The target is an alpha-L-rhamnosidase C-terminal domain-containing protein from Echinimonas agarilytica.

Target sequence: MNSLNHYAYGTVSRYFYEGILGIKPKSAGFKEITVSPKFGSQLTEVKGGYRTPHGEIVVSWQRNQQLVKLEVVVPKNTTVEIQLPQLSNKSLTLNGNVVTAASELKQLEAGTYQIEGVLHAAFD

Starting nanobody, numbered sequentially along the chain: EVQLVESGGGLVQAGGFLRLSCELRGSIFGNYAMAWFRQAPGKEREFVAGMNRGTDYAEFVKGRFTISRDNAKSTVYLQMSSLKPEDTAIYFCARIIFSLVRRSASDYLYWGRGTQVTVSS

In silico complex, binder last:
Amino acid sequence: MNSLNHYAYGTVSRYFYEGILGIKPKSAGFKEITVSPKFGSQLTEVKGGYRTPHGEIVVSWQRNQQLVKLEVVVPKNTTVEIQLPQLSNKSLTLNGNVVTAASELKQLEAGTYQIEGVLHAAFD
Amino acid sequence: EVQLVESGGGLVQAGGFLRLSCELRGSIFGNYAMAWFRQAPGKEREFVAGMNRGTDYAEFVKGRFTISRDNAKSTVYLQMSSLKPEDTAIYFCARIIFSLVRRSASDYLYWGRGTQVTVSS
């Protein structure tokens, strides 16, 4: 098992936050943010925080085989869209509740969100 | 490699007092949840207490145990008082990458070997 947490890419923080954690602004000042993490096959866990004018957004995930557990901490005065194209819709949960529509992840306000899902077989 | 090393277990009389320690060795970011679980003979591991910035306690603790941490030493403590025979178990320390404590043992990938606590009457 590859237990590789803390793989930060030197001082290239944009690549880490946008490329690995998938944290991107939707609006100026990071009031609206998109989070679309990449669940790489060699990584078992990843954590990163990005400081915005409204506070820190924290994205962390762990992977055990095909099972992914994701936590997103959204700061005050911020909304987040979470995009999970690598995960199957059939097993996706948000804070323990089955997610039945993508709209349930589109405008998440300040808070902590625990998401679980299974990787698509096509991403093996 | 991430290692969790528990210490402080032992034999104690009912009503007694113990302090468990768990040292996290290896690289640490500081924003991780750490938790204590316990396992009595023939039972599943059960959540006892966890913390990051805030704390979380199982209902059976009822104020008898206090979790704390020393970030400079990368160590989490479980201060146990008013111990009862039913507290007899192996106590395990665990670490999770998330900011919030999780109560399910299946969420934790890194575990210590455990320290035995035995409470006699």

Every structure and binding outcome here is a computational prediction, not a measurement.

The first candidate makes R95G+F98I+S99Y in the binder's CDR3, and predicted binding is greatly reduced. Originally, R95 forms a salt bridge with target E45, F98 lies across target S60–Q62 and K69–E71, and S99 hydrogen-bonds to target K47. The candidate has no reliable binding pose. Losing a charge, losing a flat ring or adding bulk could each be responsible, so the starting design remains the current lead.

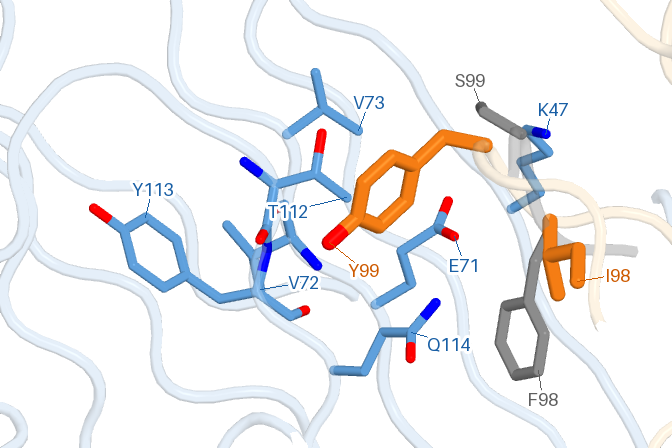
F98I and S99Y near target K47, E71 and V73, overlaid on the earlier pose, with old side chains gray, new ones orange and target residues blue. Only one of the repeated predictions is pictured each time, with dashes for its possible hydrogen bonds; the text follows the consensus of the predictions, so the two can differ.

With D107E+L109F in CDR3, predicted binding is essentially unchanged. Glutamate keeps aspartate's salt bridge to target K69 and backbone hydrogen bond to Q62, along with its proximity to the like-charged E116. Phenylalanine extends leucine's contact with target Q62 to M1 and T44. The extra contact brings no net gain, and neither substitution is kept.

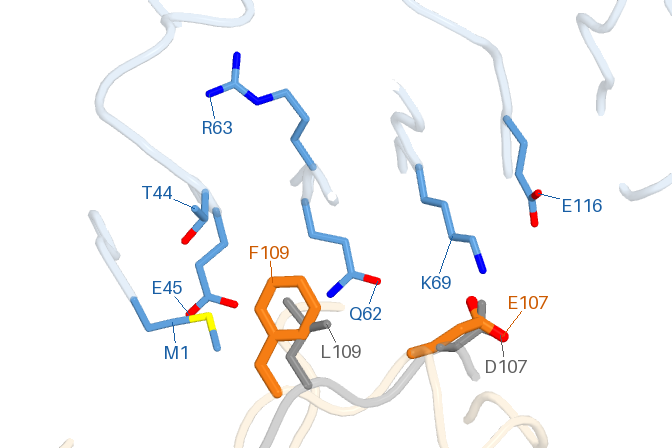
L109F and D107E with target M1, T44, Q62, K69 and E116.

I97V+L109A+Y110H, also in CDR3, is expected to be a much weaker binder. In the current lead, I97 rests against target E45, V46, K47 and S60, L109 against Q62, and Y110 against E45. All three side chains shrink together and no dependable pose emerges, so the loss cannot be assigned to any one of them.

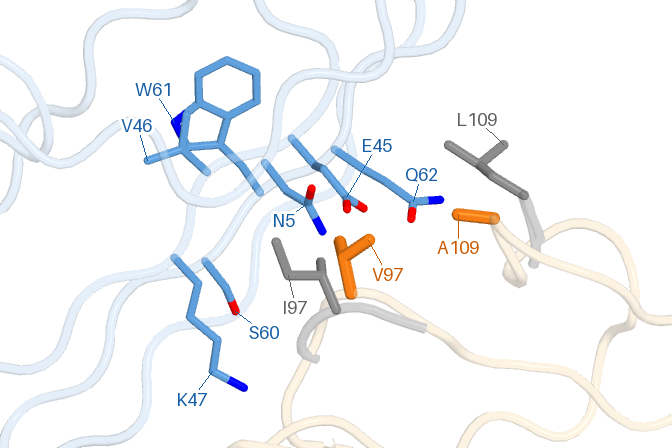
I97V and L109A overlaid on the earlier pose, near target E45–K47 and S60–Q62.

Next is Y32G+R95K+Y110K, for which predicted affinity is far lower. It removes the CDR1 tyrosine that leans on target K47 and replaces both CDR3 partners of target E45 with lysine. Although lysine complements glutamate in charge, the complex cannot be modelled with confidence. Charge alone apparently does not make up for the lost rings and arginine's forked hydrogen-bonding group.

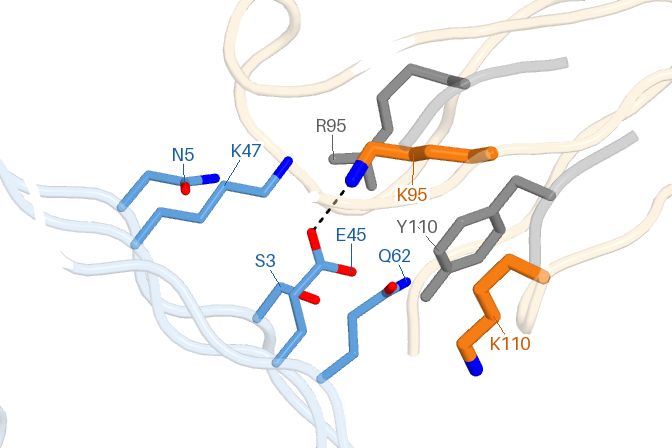
Y110K and R95K with target E45, K47 and Q62.

S27Y+I96F is inferior by the score. In CDR1, Y27 gains a backbone hydrogen bond to target N5 where serine had no stable contact, while CDR3 position 96 still only grazes Q62. Binder F29 picks up target K47, and binder R102 adds a hydrogen bond to Q114. However, the F98 contact with target Q62 disappears, as do the hydrogen bonds from S99 to K47 and from the L100 backbone to E71. Peripheral gains seem a poor trade for these central contacts.

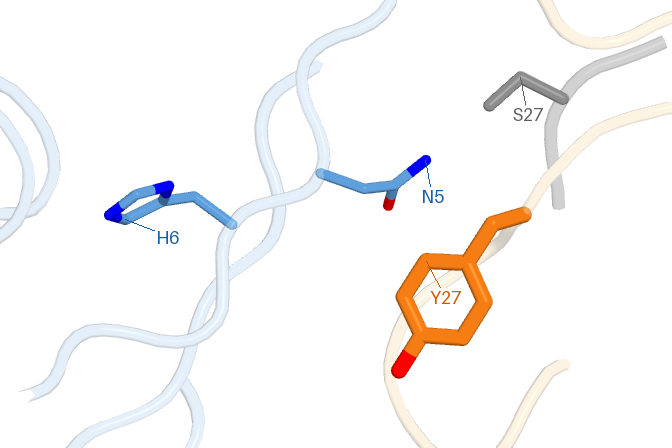
S27Y with target N5 and H6.

The CDR3 combination S99N+R102K+D107I is predicted to destabilize the complex severely. It alters the serine bonded to target K47, shortens the arginine lying against Q114, and removes the acid paired with K69. Isoleucine cannot form that salt bridge, which is one plausible cost, but without a trustworthy pose the effects cannot be separated.

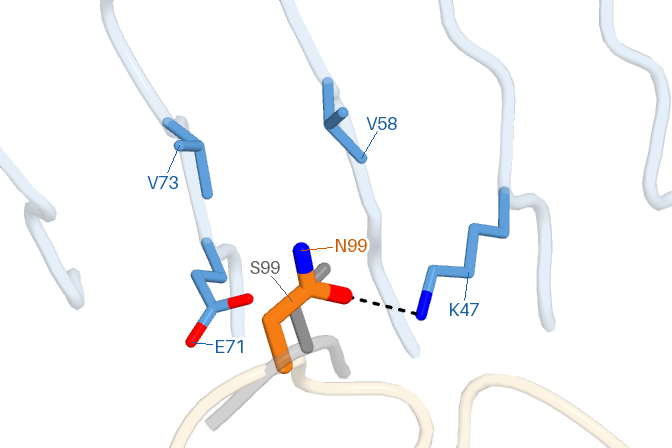
S99N with target K47, V58, E71 and V73.

For F29W+S106T, predicted binding drops sharply. In the current lead, CDR1 residue F29 has no persistent target contact and CDR3 residue S106 only brushes target K69. The candidate yields no convincing pose, which those contacts do not explain. The larger side chains may disturb the loops themselves.

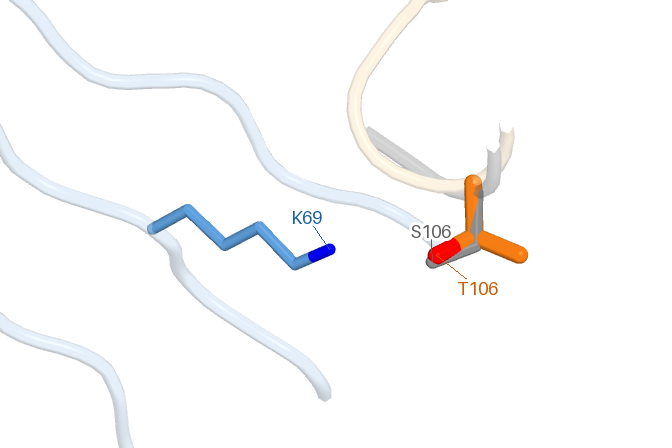
S106T overlaid on the earlier pose, beside target K69.

G30D+I97V+Y110H comes out with higher predicted affinity. In CDR3, H110 hydrogen-bonds to target E45, which tyrosine only packed against; histidine's ring NH is a good donor for a carboxylate. V97 gives up target V46 but keeps E45, K47 and S60, including the backbone hydrogen bond to K47. CDR1 position 30 makes no steady contact before or after.

The new hydrogen bond is an appealing explanation, but I97V and Y110H also appeared in the much weaker candidate containing L109A. That suggests L109A is costly, G30D helps indirectly, or both. This candidate becomes the current lead, with all three substitutions carried forward.

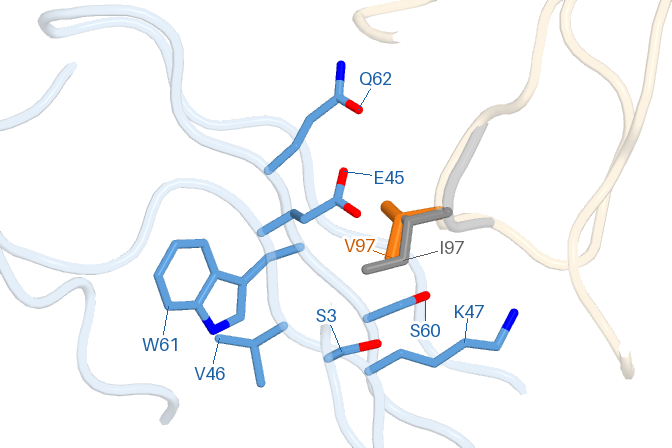
I97V with target E45–K47 and S60–Q62.

Adding V97F+R102H to CDR3 gives a much weaker predicted binder, with no well-defined pose. V97 sits among target E45, K47 and S60 while its backbone bonds to K47, so a phenyl ring may push the chains apart. Histidine might also fall short of target Q114, which arginine reaches.

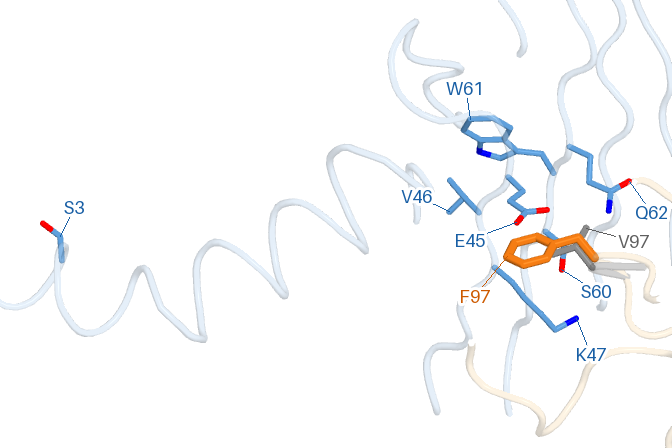
V97F with target E45–K47 and S60–Q62.

Y32S+R95S+S99A is far inferior by the score. These smaller side chains remove the CDR1 ring against target K47, the CDR3 charge paired with E45, and the CDR3 hydroxyl bonded to K47. No reliable pose remains, consistent with this charged stretch of target strand being an anchor.

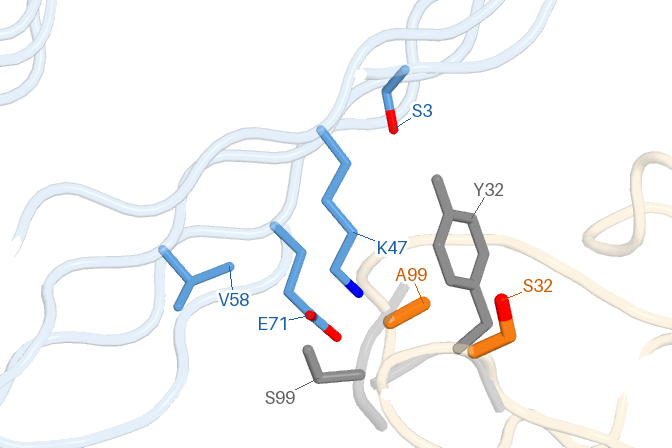
S99A and Y32S overlaid on the earlier pose, near target K47, V58 and E71.

With I96F+L100V+S106Y in CDR3, predicted affinity falls a long way. I96 and S106 only skim target Q62 and K69 respectively, whereas L100 touches T112 and bonds to E71 through its backbone. The candidate's placement is uncertain. Rings at the two marginal positions could reshape the loop, or valine's branching next to the backbone could disturb the bond to E71.

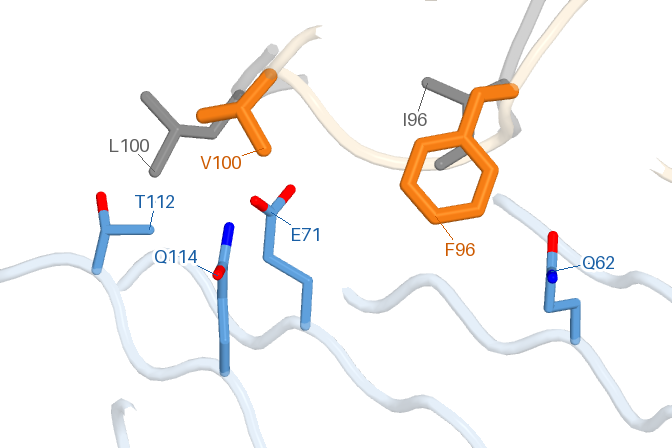
L100V and I96F with target Q62, E71, T112 and Q114.

S99F+D107E, again in CDR3, is predicted to destabilize the complex strongly. F99 keeps the backbone bond to target E71 and reaches V73, but cannot replace serine's hydrogen bond to K47. E107 retains the salt bridge to target K69 with less packing. Binder V97 and L100 gain contacts with target Q62 and Q114 respectively, while binder N31 stops packing against K47. Since D107E was tolerated earlier, S99F is the likelier cause, suggesting that a small polar side chain suits this spot.

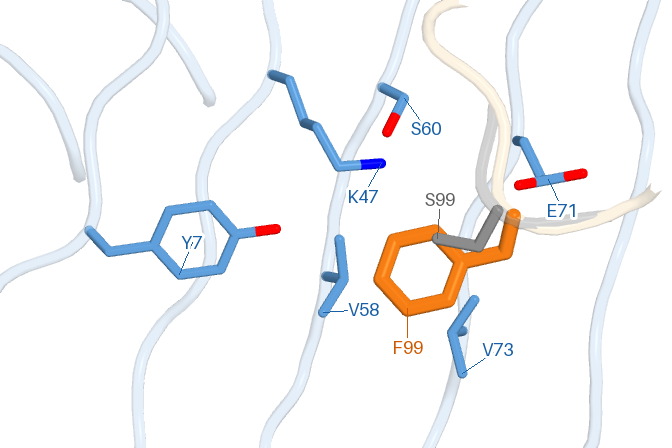
S99F with target K47, V58, S60, E71 and V73.

V97I+L109Q in CDR3 reduces predicted binding. Isoleucine regains target V46 but loses S60, and glutamine leaves target Q62 for M1. Binder F98 also loses target W61. All these losses fall on the S60–Q62 strand, so a nonpolar residue at 109 may help seat the loop there, although its effect is not isolated.

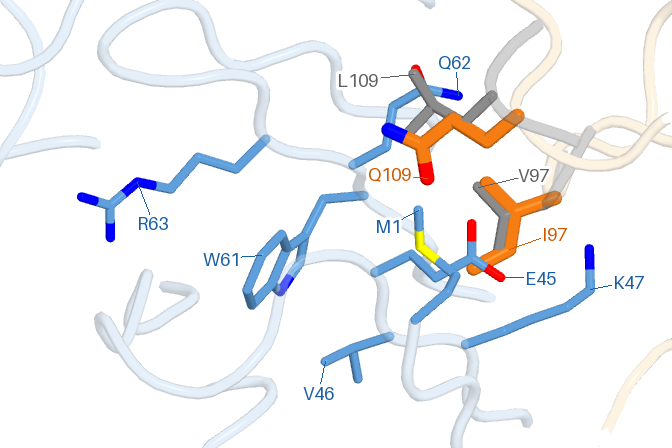
V97I and L109Q with target M1, E45–K47, W61 and Q62.

Y32P+V97L+L100V is expected to be a weaker binder. In CDR1, proline loses tyrosine's contact with target K47, and neighboring N31 lets go of K47 too. In CDR3, L97 loses target S60, F98 loses L70, and V100 loses both T112 and the backbone bond to E71. New contacts form from binder I28, F29 and S99 to target Y9, K47 and E71 respectively, but apparently do not compensate.

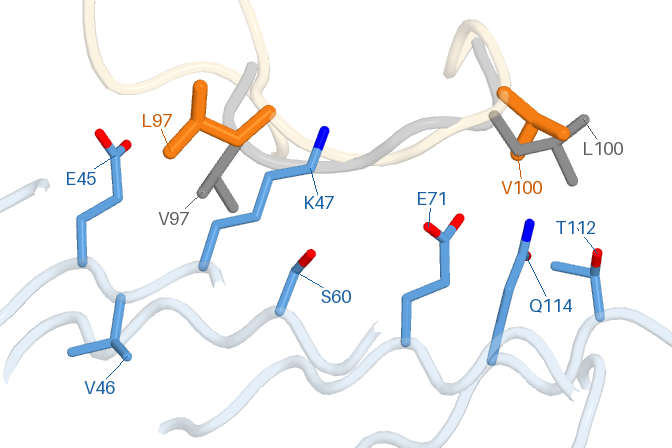
V97L and L100V with target E45, K47, S60, E71 and T112.

For I28P+L100A, predicted binding is improved. In CDR3, A100 gives up leucine's contact with target T112 yet keeps the backbone hydrogen bond to E71. CDR1 position 28 has no lasting target contact in either form, and binder N31 loses its packing against target K47. The contacts do not explain the gain. Proline may stiffen CDR1, or alanine may let the CDR3 backbone settle more easily. Both substitutions pass into the new current lead.

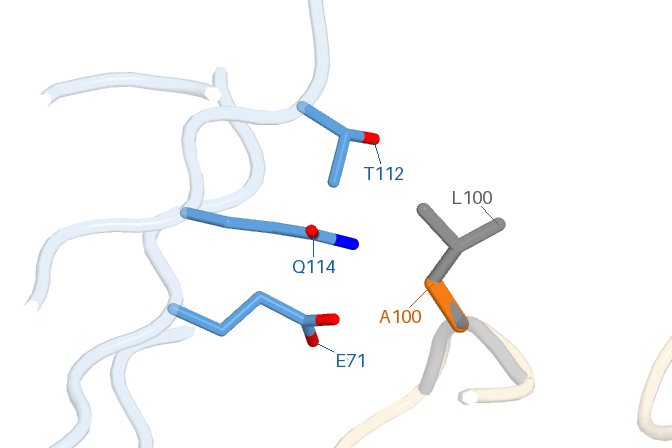
L100A with target E71, T112 and Q114.

Y32F+D107W has lower predicted affinity. In CDR1, phenylalanine still rests on target K47, as tyrosine did. In CDR3, tryptophan keeps the backbone bond to target Q62 and lies against K69 and E116, removing the like-charge pairing with E116 but also the salt bridge to K69. That bridge seems worth more than the relieved repulsion, though the missing tyrosine hydroxyl may contribute.

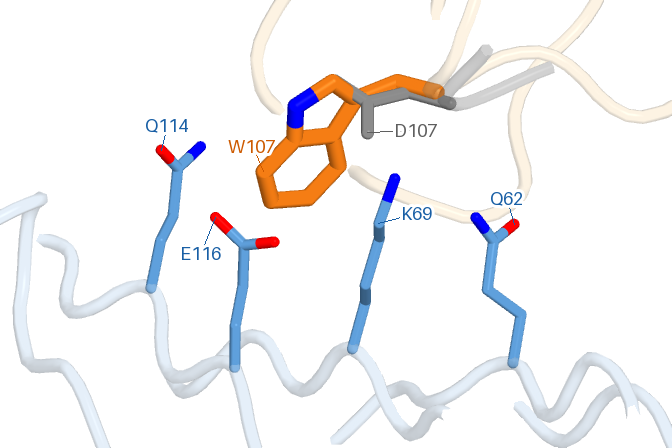
D107W with target Q62, K69, Q114 and E116.

P28F+F98L gives greatly reduced predicted binding and no credible pose. CDR1 residue P28 has no direct contact to lose, though replacing it could loosen the loop. CDR3 residue F98 spans target S60–Q62 and K69–E71, and leucine probably cannot cover that surface as a flat ring does. This agrees with the earlier candidate containing F98I, but neither changes position 98 alone.

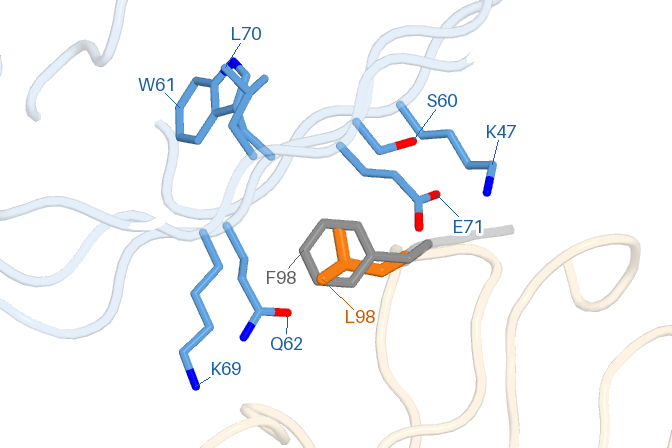
F98L with target K47, S60–Q62 and K69–E71.

The best design overall is the starting nanobody with I28P+G30D+I97V+L100A+Y110H. It has a confidently modelled interface and is predicted to bind far more strongly than the start.

Final sequence: EVQLVESGGGLVQAGGFLRLSCELRGSPFDNYAMAWFRQAPGKEREFVAGMNRGTDYAEFVKGRFTISRDNAKSTVYLQMSSLKPEDTAIYFCARIVFSAVRRSASDYLHWGRGTQVTVSS

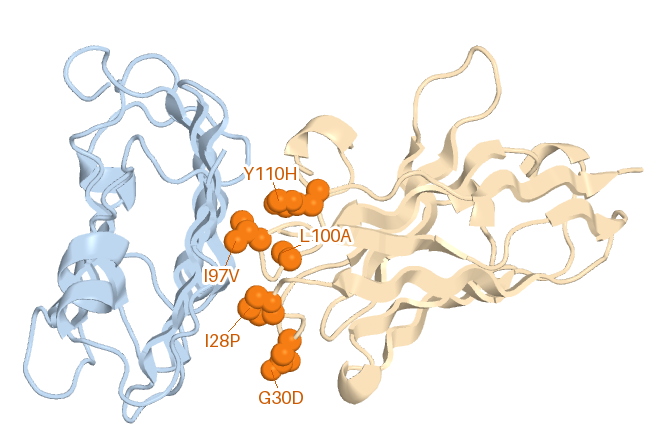
The final complex, with the target pale blue, the binder pale orange and side chains that differ from the start as orange spheres.

On this target, the predictions favor a CDR3 lying across the exposed strands, with backbone hydrogen bonds from binder 97 to target K47, from 99 and 100 to E71, and from 107 to Q62. The preferred side chains are a compact aliphatic residue at binder 97, phenylalanine at 98, serine at 99 and, in the best design, just alanine at 100. Around that core, target E45 is met by binder R95 and H110, target K47 by N31 and the ring of Y32, and target K69 by an acid at 107. Binder R102 rests on target Q114, and leucine or phenylalanine at 109 covers Q62. Proline at 28 and aspartate at 30 accompany the predicted gains without steady target contact.

The predictions disfavor rings at binder 96, 97 and 99, aliphatic replacements for F98, valine at 100, and loss of the ring at 32, the arginine at 95 or the acid at 107. Because every candidate combines substitutions, these preferences are inferences, but they consistently favor preserving the central hydrogen bonds and charge pairs over adding contacts at the edges.